The target is PTS lactose/cellobiose transporter subunit IIA from Metabacillus.

Target sequence: MVQEKRRIKIVQDLELIPFQIISEVGAARSSFMEALMHGRKGEYAEAKEKVLEAQAYLSAGHKVHAGLVQKEAAGEEVKVTLLMVHAEDLMITTETMGEMVKEMIHMYKEFRRS

Starting nanobody, numbered sequentially along its chain: QVQLQESGGGLVQAGGSLRLSCAASGSITSRSIMGWYRQAPGKEREFVATILNGEFIAYADSVKGRFTISRDNAKNTVYLQMNSLKPEDTAVYYCAVRLPDSEDRGSWLEYWGQGTQVTVSS

Predicted starting complex, target first:
Amino acid sequence: MVQEKRRIKIVQDLELIPFQIISEVGAARSSFMEALMHGRKGEYAEAKEKVLEAQAYLSAGHKVHAGLVQKEAAGEEVKVTLLMVHAEDLMITTETMGEMVKEMIHMYKEFRRS
Amino acid sequence: QVQLQESGGGLVQAGGSLRLSCAASGSITSRSIMGWYRQAPGKEREFVATILNGEFIAYADSVKGRFTISRDNAKNTVYLQMNSLKPEDTAVYYCAVRLPDSEDRGSWLEYWGQGTQVTVSS
């Protein structure tokens, strides 16, 4: 069986863009929650690693989004769907989640006296 | 590595129904984007439907209300239920999977099946 495979960058197919954003940002949200779990257990090095991992996923989601903005600026028609609106709100709320997670981990350290 | 096996194509009269299946083997996760595309003779391959996590779904305008995509995560299988088929739906239908590249964050891997023929007679 012959299978077609290729490595792609995130921004080539307009119909995929909301899905790629949701996938990347969803991974970021999961990593942020794992960071909190480690913080609650006093595992601060592991929590830090998960925050960095989450930030990298979030950055990947932002790069997909920037690609969409560039396509629209270049004159490509971009259809705004509820799915695209959801991808946008997920990205923005995850940015806020990340700042809160970092502060919560700091609070765990302060309150545990270690 | 991902391997895709399509099935369910065939010949059907207009107004009829078919259900396509695409079984994926290998490293498929809930982060994988699965979808269907089609290509009629002499035409470019076109988007039909996409699903992520069994929850996020998009359809091409030409198939909305007639086709339904679904995913069985336990079997790593995506389905396309095609109802109210028209001669214009005649094409080779391809399954595609896109998944994040675990070795190069930010990059994605794209896999295509070999296709299954759908022929809708008038």

All structures and binding outcomes here are computational predictions, and none has been measured.

## Ser107→Asp

The binder's Ser107, in CDR3, lies against target Arg7 and hydrogen-bonds to Lys9. Does Ser107→Asp hurt binding?

No, it is predicted to help. Asp107 forms salt bridges with both residues, so a negative charge probably suits this basic stretch of the target. This variant becomes the incumbent, the best design so far.

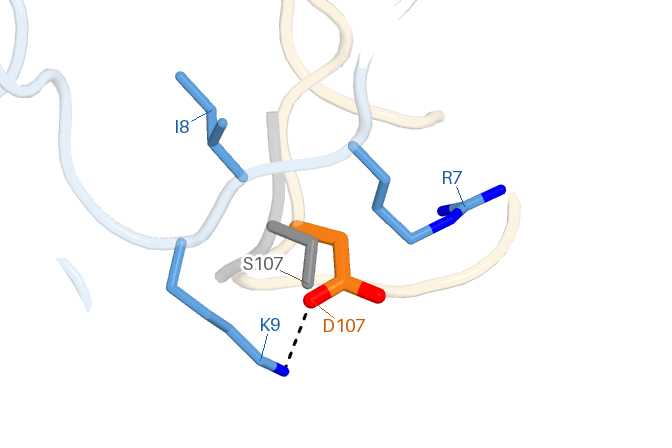
Ser107→Asp near target Arg7 and Lys9, with the old side chain gray, the new one orange and target residues blue. These views use one predicted model apiece and draw its polar contacts as dashes; some don't hold up in repeat predictions, and the text doesn't count them.

## Asp107→Leu

The binder's Asp107 now pairs with target Arg7 and Lys9. Would Asp107→Leu damage the interface?

Yes, predicted binding suffers badly. Leucine only grazes Lys9, and the likely cost is losing both salt bridges. The incumbent keeps Asp107.

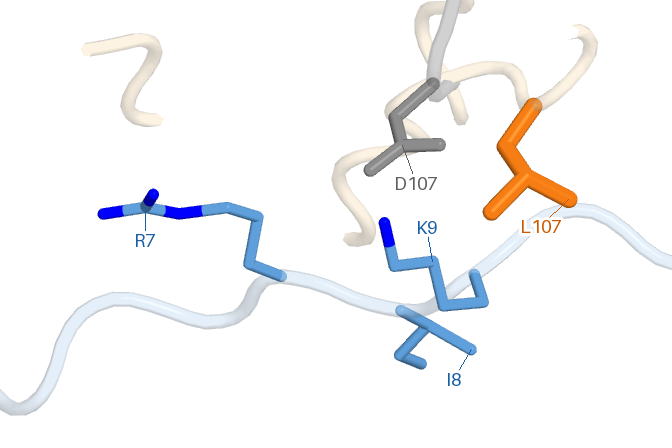
Asp107→Leu beside target Arg7, Ile8 and Lys9.

## Arg98→Lys

Arg98, in the binder's CDR3, forms a salt bridge with target Asp13 and rests against Leu16. Is Arg98→Lys bad news for binding?

Yes, predicted binding falls sharply, and Arg98 stays. Lysine keeps the charge and the Leu16 contact but loses the bridge. The slimmer side chain may engage too little of this site, and the binder's Arg31 also loses hydrogen bonds to target Ser23.

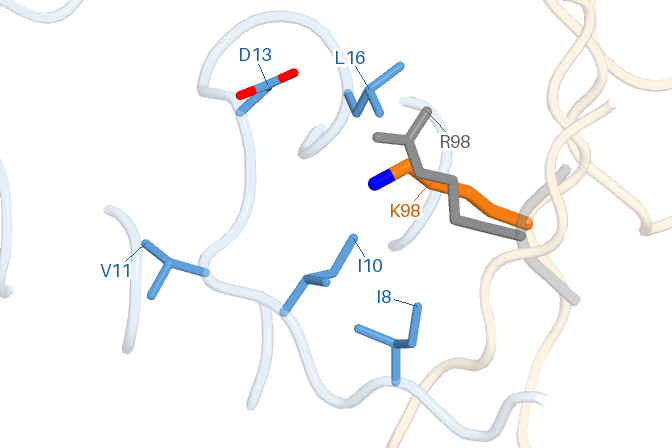
Arg98→Lys near target Val11, Asp13 and Leu16.

## Arg31→Leu

In CDR1, the binder's Arg31 hydrogen-bonds to target Ser23, pairs with Glu24 and touches Ala27. Does Arg31→Leu weaken or strengthen the grip?

It weakens the modelled grip and is set aside. Leucine keeps its backbone bond to Ser23 and meets Gly26 and Ala27, but this apparently cannot replace arginine's salt bridge and side-chain hydrogen bonds.

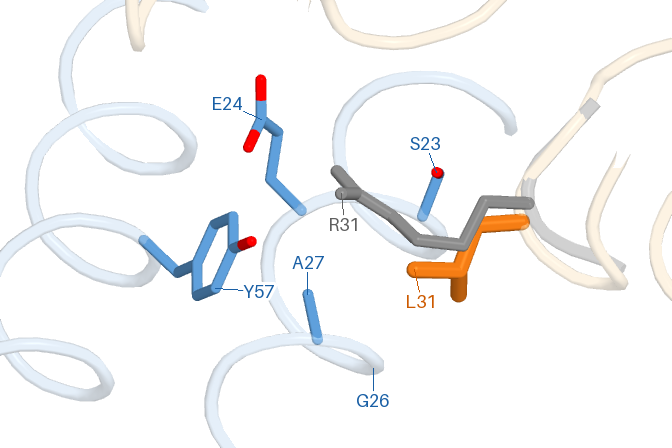
Arg31→Leu beside target Ser23, Glu24, Gly26 and Ala27.

## Asp101→Leu

The binder's Asp101, in CDR3, makes a salt bridge with target Arg7. Does Asp101→Leu hurt binding?

No, predicted binding is essentially unchanged, so the incumbent stands. Leucine hardly reaches Arg7. The bridge may be dispensable, or a new one between binder Arg105 and target Glu53 may compensate.

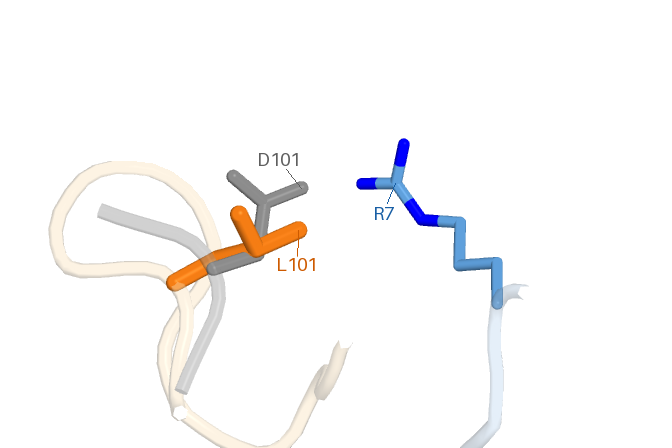
Asp101→Leu beside target Arg7.

## Tyr111→Trp

Tyr111, at the end of the binder's CDR3, leans on target Lys5. Would Tyr111→Trp damage the interface?

No, binding is expected to hold, though the incumbent is not displaced. Tryptophan gives up Lys5 and only brushes Glu4, suggesting that tyrosine's contact contributes little.

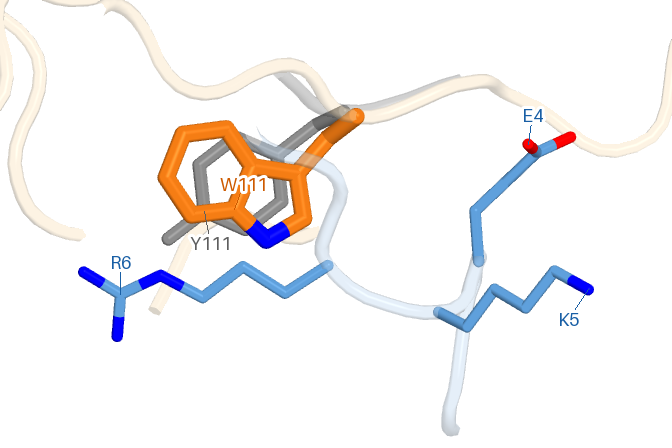
Tyr111→Trp near target Glu4, Lys5 and Arg6.

## Arg105→Met and Tyr111→Met

In the binder's CDR3, Arg105 lies against target Ala56 and Tyr57, and Tyr111 against Lys5. Is pairing Arg105→Met with Tyr111→Met bad news?

No, predicted binding rises, and this variant becomes the incumbent. The methionines keep the same partners, so the contacts do not explain the gain. An uncharged chain may suit Ala56 and Tyr57, but neither mutation can be credited alone.

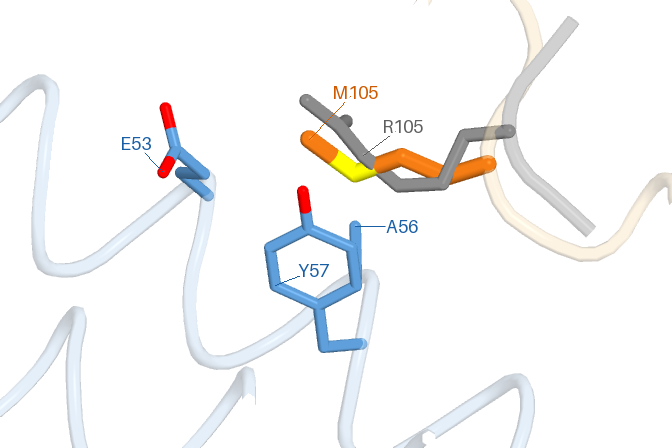
Arg105→Met beside target Glu53, Ala56 and Tyr57.

## Arg31→Tyr

The binder's Arg31 still bonds to target Ser23 and Glu24 and touches Ala27. Does Arg31→Tyr weaken or strengthen the grip?

It greatly weakens the predicted grip and is dropped. Tyrosine settles against Ser23 and Gly26, with only its backbone hydrogen bond remaining. As with leucine, the missing charge and side-chain bonds are the likely cause.

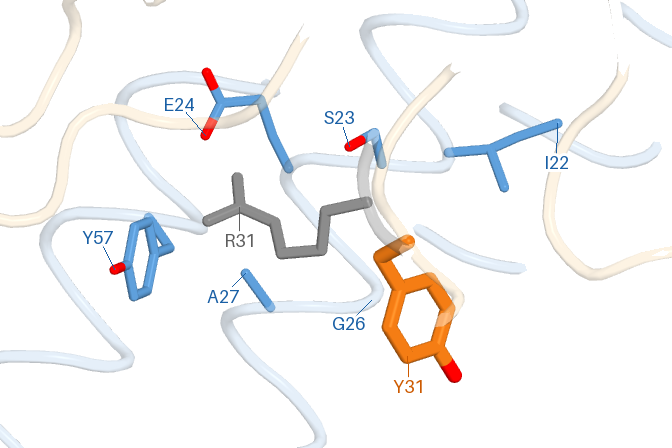
Arg31→Tyr near target Ser23, Glu24 and Gly26.

## Arg31→Val

Valine is much shorter than the binder's Arg31, which reaches target Ser23, Glu24 and Ala27. Does Arg31→Val hurt binding?

Yes, it hurts predicted binding severely, so Arg31 remains. Valine keeps the backbone bond and touches Ser23, Gly26 and Ala27, but cannot pair with Glu24. Uncharged replacements of differing size all fare worse, which points to arginine's polar tip.

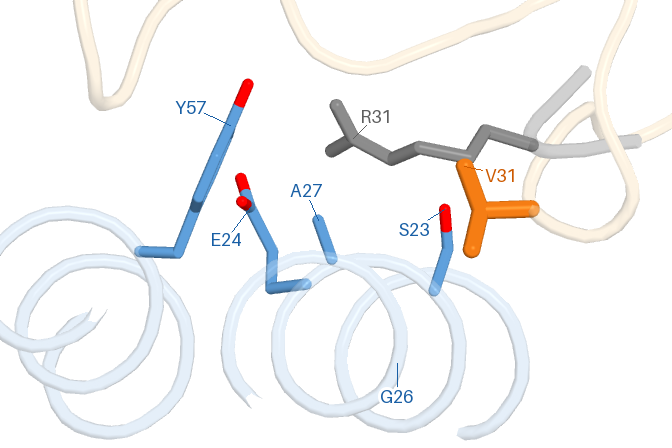
Arg31→Val beside target Ser23, Glu24, Gly26 and Ala27.

## Glu110→Ser

The binder's Glu110, in CDR3, holds target Arg6 through a backbone hydrogen bond, close packing and a salt bridge. Would Glu110→Ser damage the interface?

Yes, predicted binding suffers, and Glu110 is retained. Serine merely skims Arg6 and Arg7, and even the backbone bond disappears. Glutamate's reach and charge probably help hold the loop against this target strand.

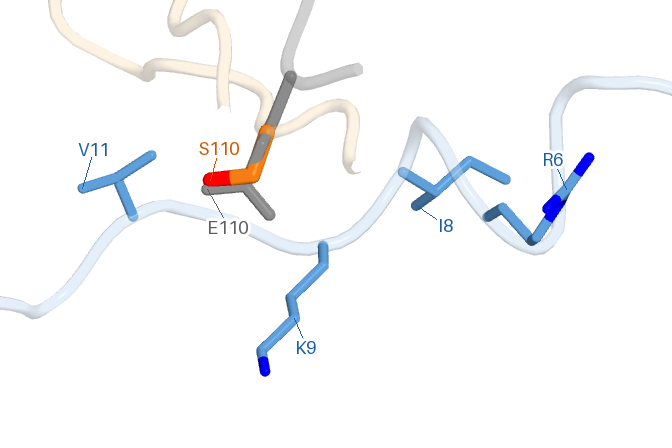
Glu110→Ser near target Arg6 and Ile8.

## Phe56→Leu and Arg98→Pro

The binder's Phe56, in CDR2, nestles among target Phe19, Ile22, Leu83 and His86, while Arg98 contacts Asp13 and Leu16. Is combining Phe56→Leu with Arg98→Pro bad news?

Yes, predicted binding drops steeply, and neither is kept. Leu56 reaches only Ile22, Pro98 touches Ile10 and Leu16 without a salt bridge, and the binder shifts on the target. Lost aromatic packing or a proline-constrained loop could each be responsible.

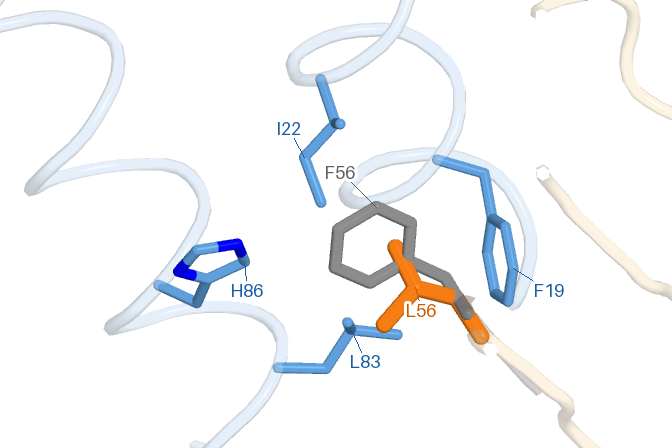
Phe56→Leu among target Phe19, Ile22, Leu83 and His86.

## Leu52→Ile

Leu52, in the binder's CDR2, fits against target Phe19, Ile22 and Ser23. Does Leu52→Ile weaken or strengthen the grip?

It weakens the computed grip considerably, so Leu52 stays. Isoleucine keeps Phe19 and Ser23 but loses Ile22. Although equal in size, it branches nearer the backbone, which probably spoils the fit against this helix.

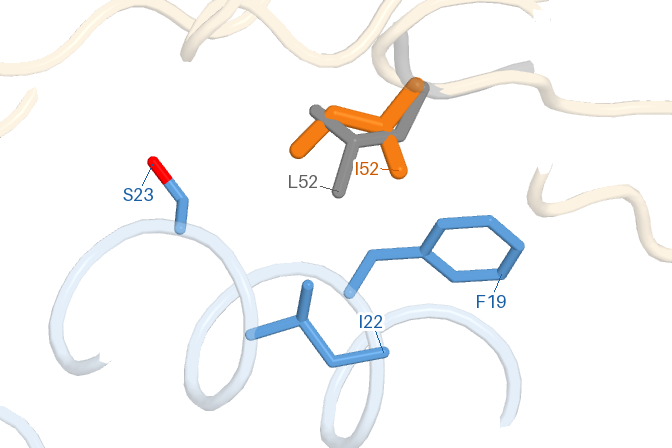
Leu52→Ile beside target Phe19, Ile22 and Ser23.

## Ile33→Leu

The binder's Ile33, in CDR1, sits against target Phe19 and Gln20. Does Ile33→Leu hurt binding?

Yes, the predicted loss is large, and the incumbent stands. Leucine keeps Phe19 but trades Gln20 for Leu16. Shape again seems to matter more than hydrophobicity, though so modest a change in contacts hardly explains the size of the drop.

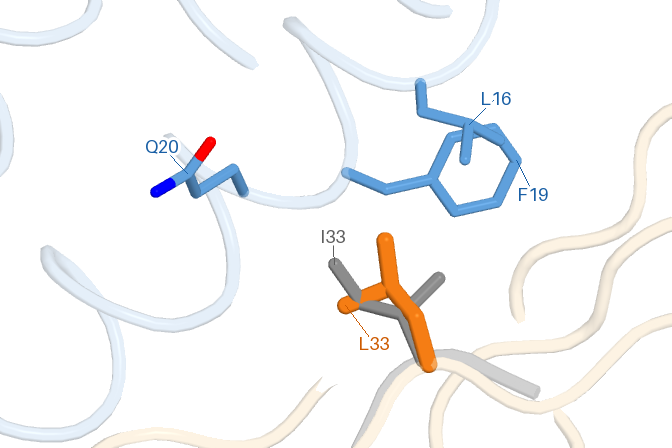
Ile33→Leu beside target Leu16, Phe19 and Gln20.

## Thr50→Trp and Met111→Tyr

The binder's Thr50, in CDR2, touches target Leu16 and Phe19, and Met111 touches Lys5. Would Thr50→Trp together with Met111→Tyr damage the interface?

Yes, binding is expected to suffer heavily, and both are discarded. Trp50 meets the same residues as threonine, while Tyr111 finds no stable partner. Binder Phe56 loses target Leu83, and binder Trp108 loses target Ile8. The bulky tryptophan may crowd the interface, but its effect is not isolated.

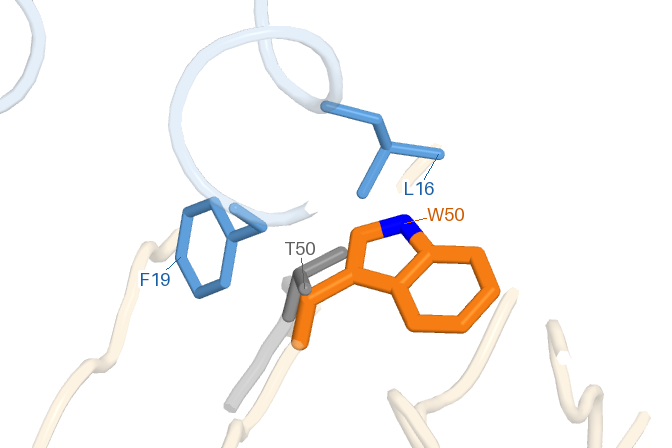
Thr50→Trp beside target Leu16 and Phe19.

## Gly106→Pro and Trp108→Leu

In the binder's CDR3, Gly106 lightly brushes target Ile8, Lys9, Glu24 and Ala60. Trp108 lies among Ile8, Gln20, Ser23 and Glu24, hydrogen-bonding to Glu24 and the Ile8 backbone. Is Gly106→Pro with Trp108→Leu bad news?

Yes, predicted binding plunges, and the pair is left behind. Pro106 gains contacts with Ile10, Ala60 and Val64 and a backbone bond to Gln20. Leu108 retains only the Ile8 backbone bond and the Gln20 contact. Losing the broad ring plausibly outweighs those gains, though proline may also distort the loop.

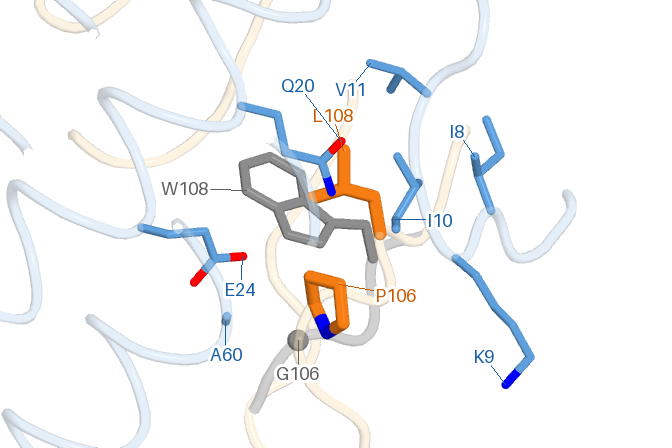
Gly106→Pro and Trp108→Leu near target Ile8, Ile10, Gln20, Glu24 and Ala60.

## Leu52→Val

The binder's Leu52 still spans target Phe19, Ile22 and Ser23. Does Leu52→Val weaken or strengthen the grip?

It greatly weakens the predicted grip and is rejected. The modelled complex is too uncertain to read contacts from. Valine shares isoleucine's early branch and is shorter, consistent with this site needing leucine's shape.

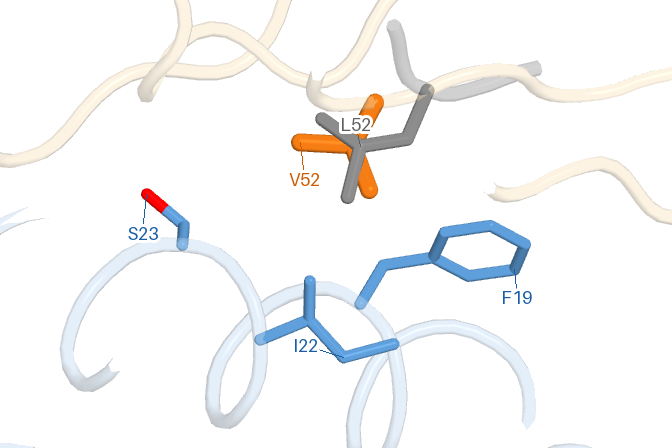
Leu52→Val near target Phe19, Ile22 and Ser23.

## Arg98→Tyr

The binder's Arg98 still pairs with target Asp13 and touches Leu16. Does Arg98→Tyr hurt binding?

No, it is predicted to help, and this variant becomes the incumbent. Tyrosine gives up the salt bridge but contacts Ile8, Val11 and Leu16. Covering this hydrophobic patch apparently more than repays the loss, whereas lysine lost the bridge and added no packing.

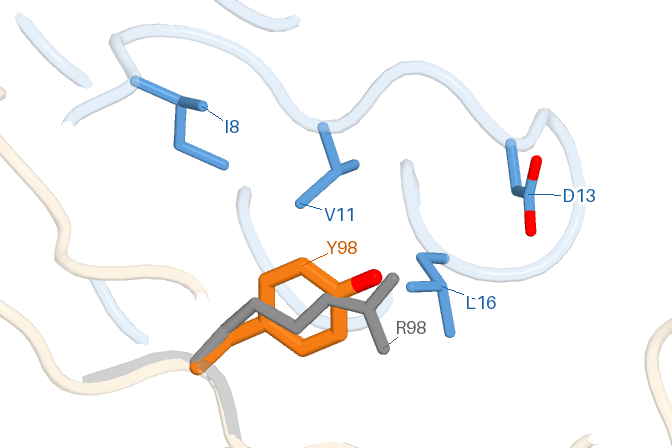
Arg98→Tyr among target Ile8, Val11, Asp13 and Leu16.

## What this target wants

The best design carries Arg98→Tyr, Arg105→Met, Ser107→Asp and Tyr111→Met. It is predicted to bind far better than the starting nanobody, with a confidently modelled interface.

Final sequence: QVQLQESGGGLVQAGGSLRLSCAASGSITSRSIMGWYRQAPGKEREFVATILNGEFIAYADSVKGRFTISRDNAKNTVYLQMNSLKPEDTAVYYCAVYLPDSEDMGDWLEMWGQGTQVTVSS

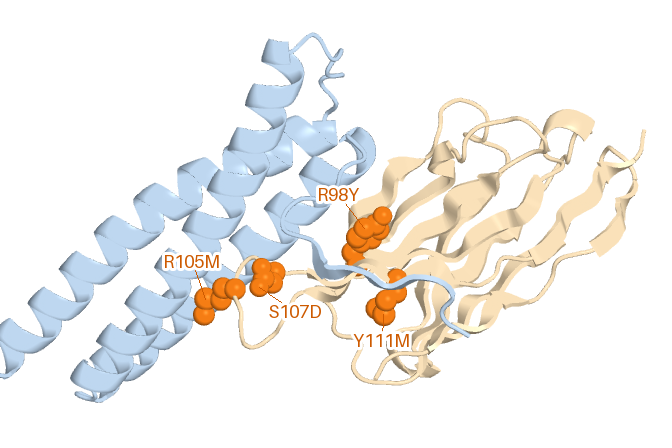
The final complex, with the target pale blue, the binder pale orange and side chains that differ from the start as orange spheres.

The predictions favor closely fitted side chains around target Phe19 and Ile22, particularly the binder's Ile33 and Leu52. Nearby, they favor binder Arg31 for target Ser23 and Glu24. Along the target's basic stretch from Arg6 to Lys9, they favor acidic residues at binder positions 107 and 110, while the charge at 101 appears optional. Binder position 98 does best with tyrosine covering target Ile8, Val11 and Leu16.

The binder's Thr50, Phe56, Gly106 and Trp108 look worth keeping, although each was changed only alongside another mutation. The methionines at 105 and 111 are likewise supported only as a pair.

The predictions argue against removing the charges at binder positions 31, 107 and 110, and against assuming that similar residues are interchangeable. Lysine at 98, isoleucine or valine at 52 and leucine at 33 all look conservative, yet each brings a large predicted loss.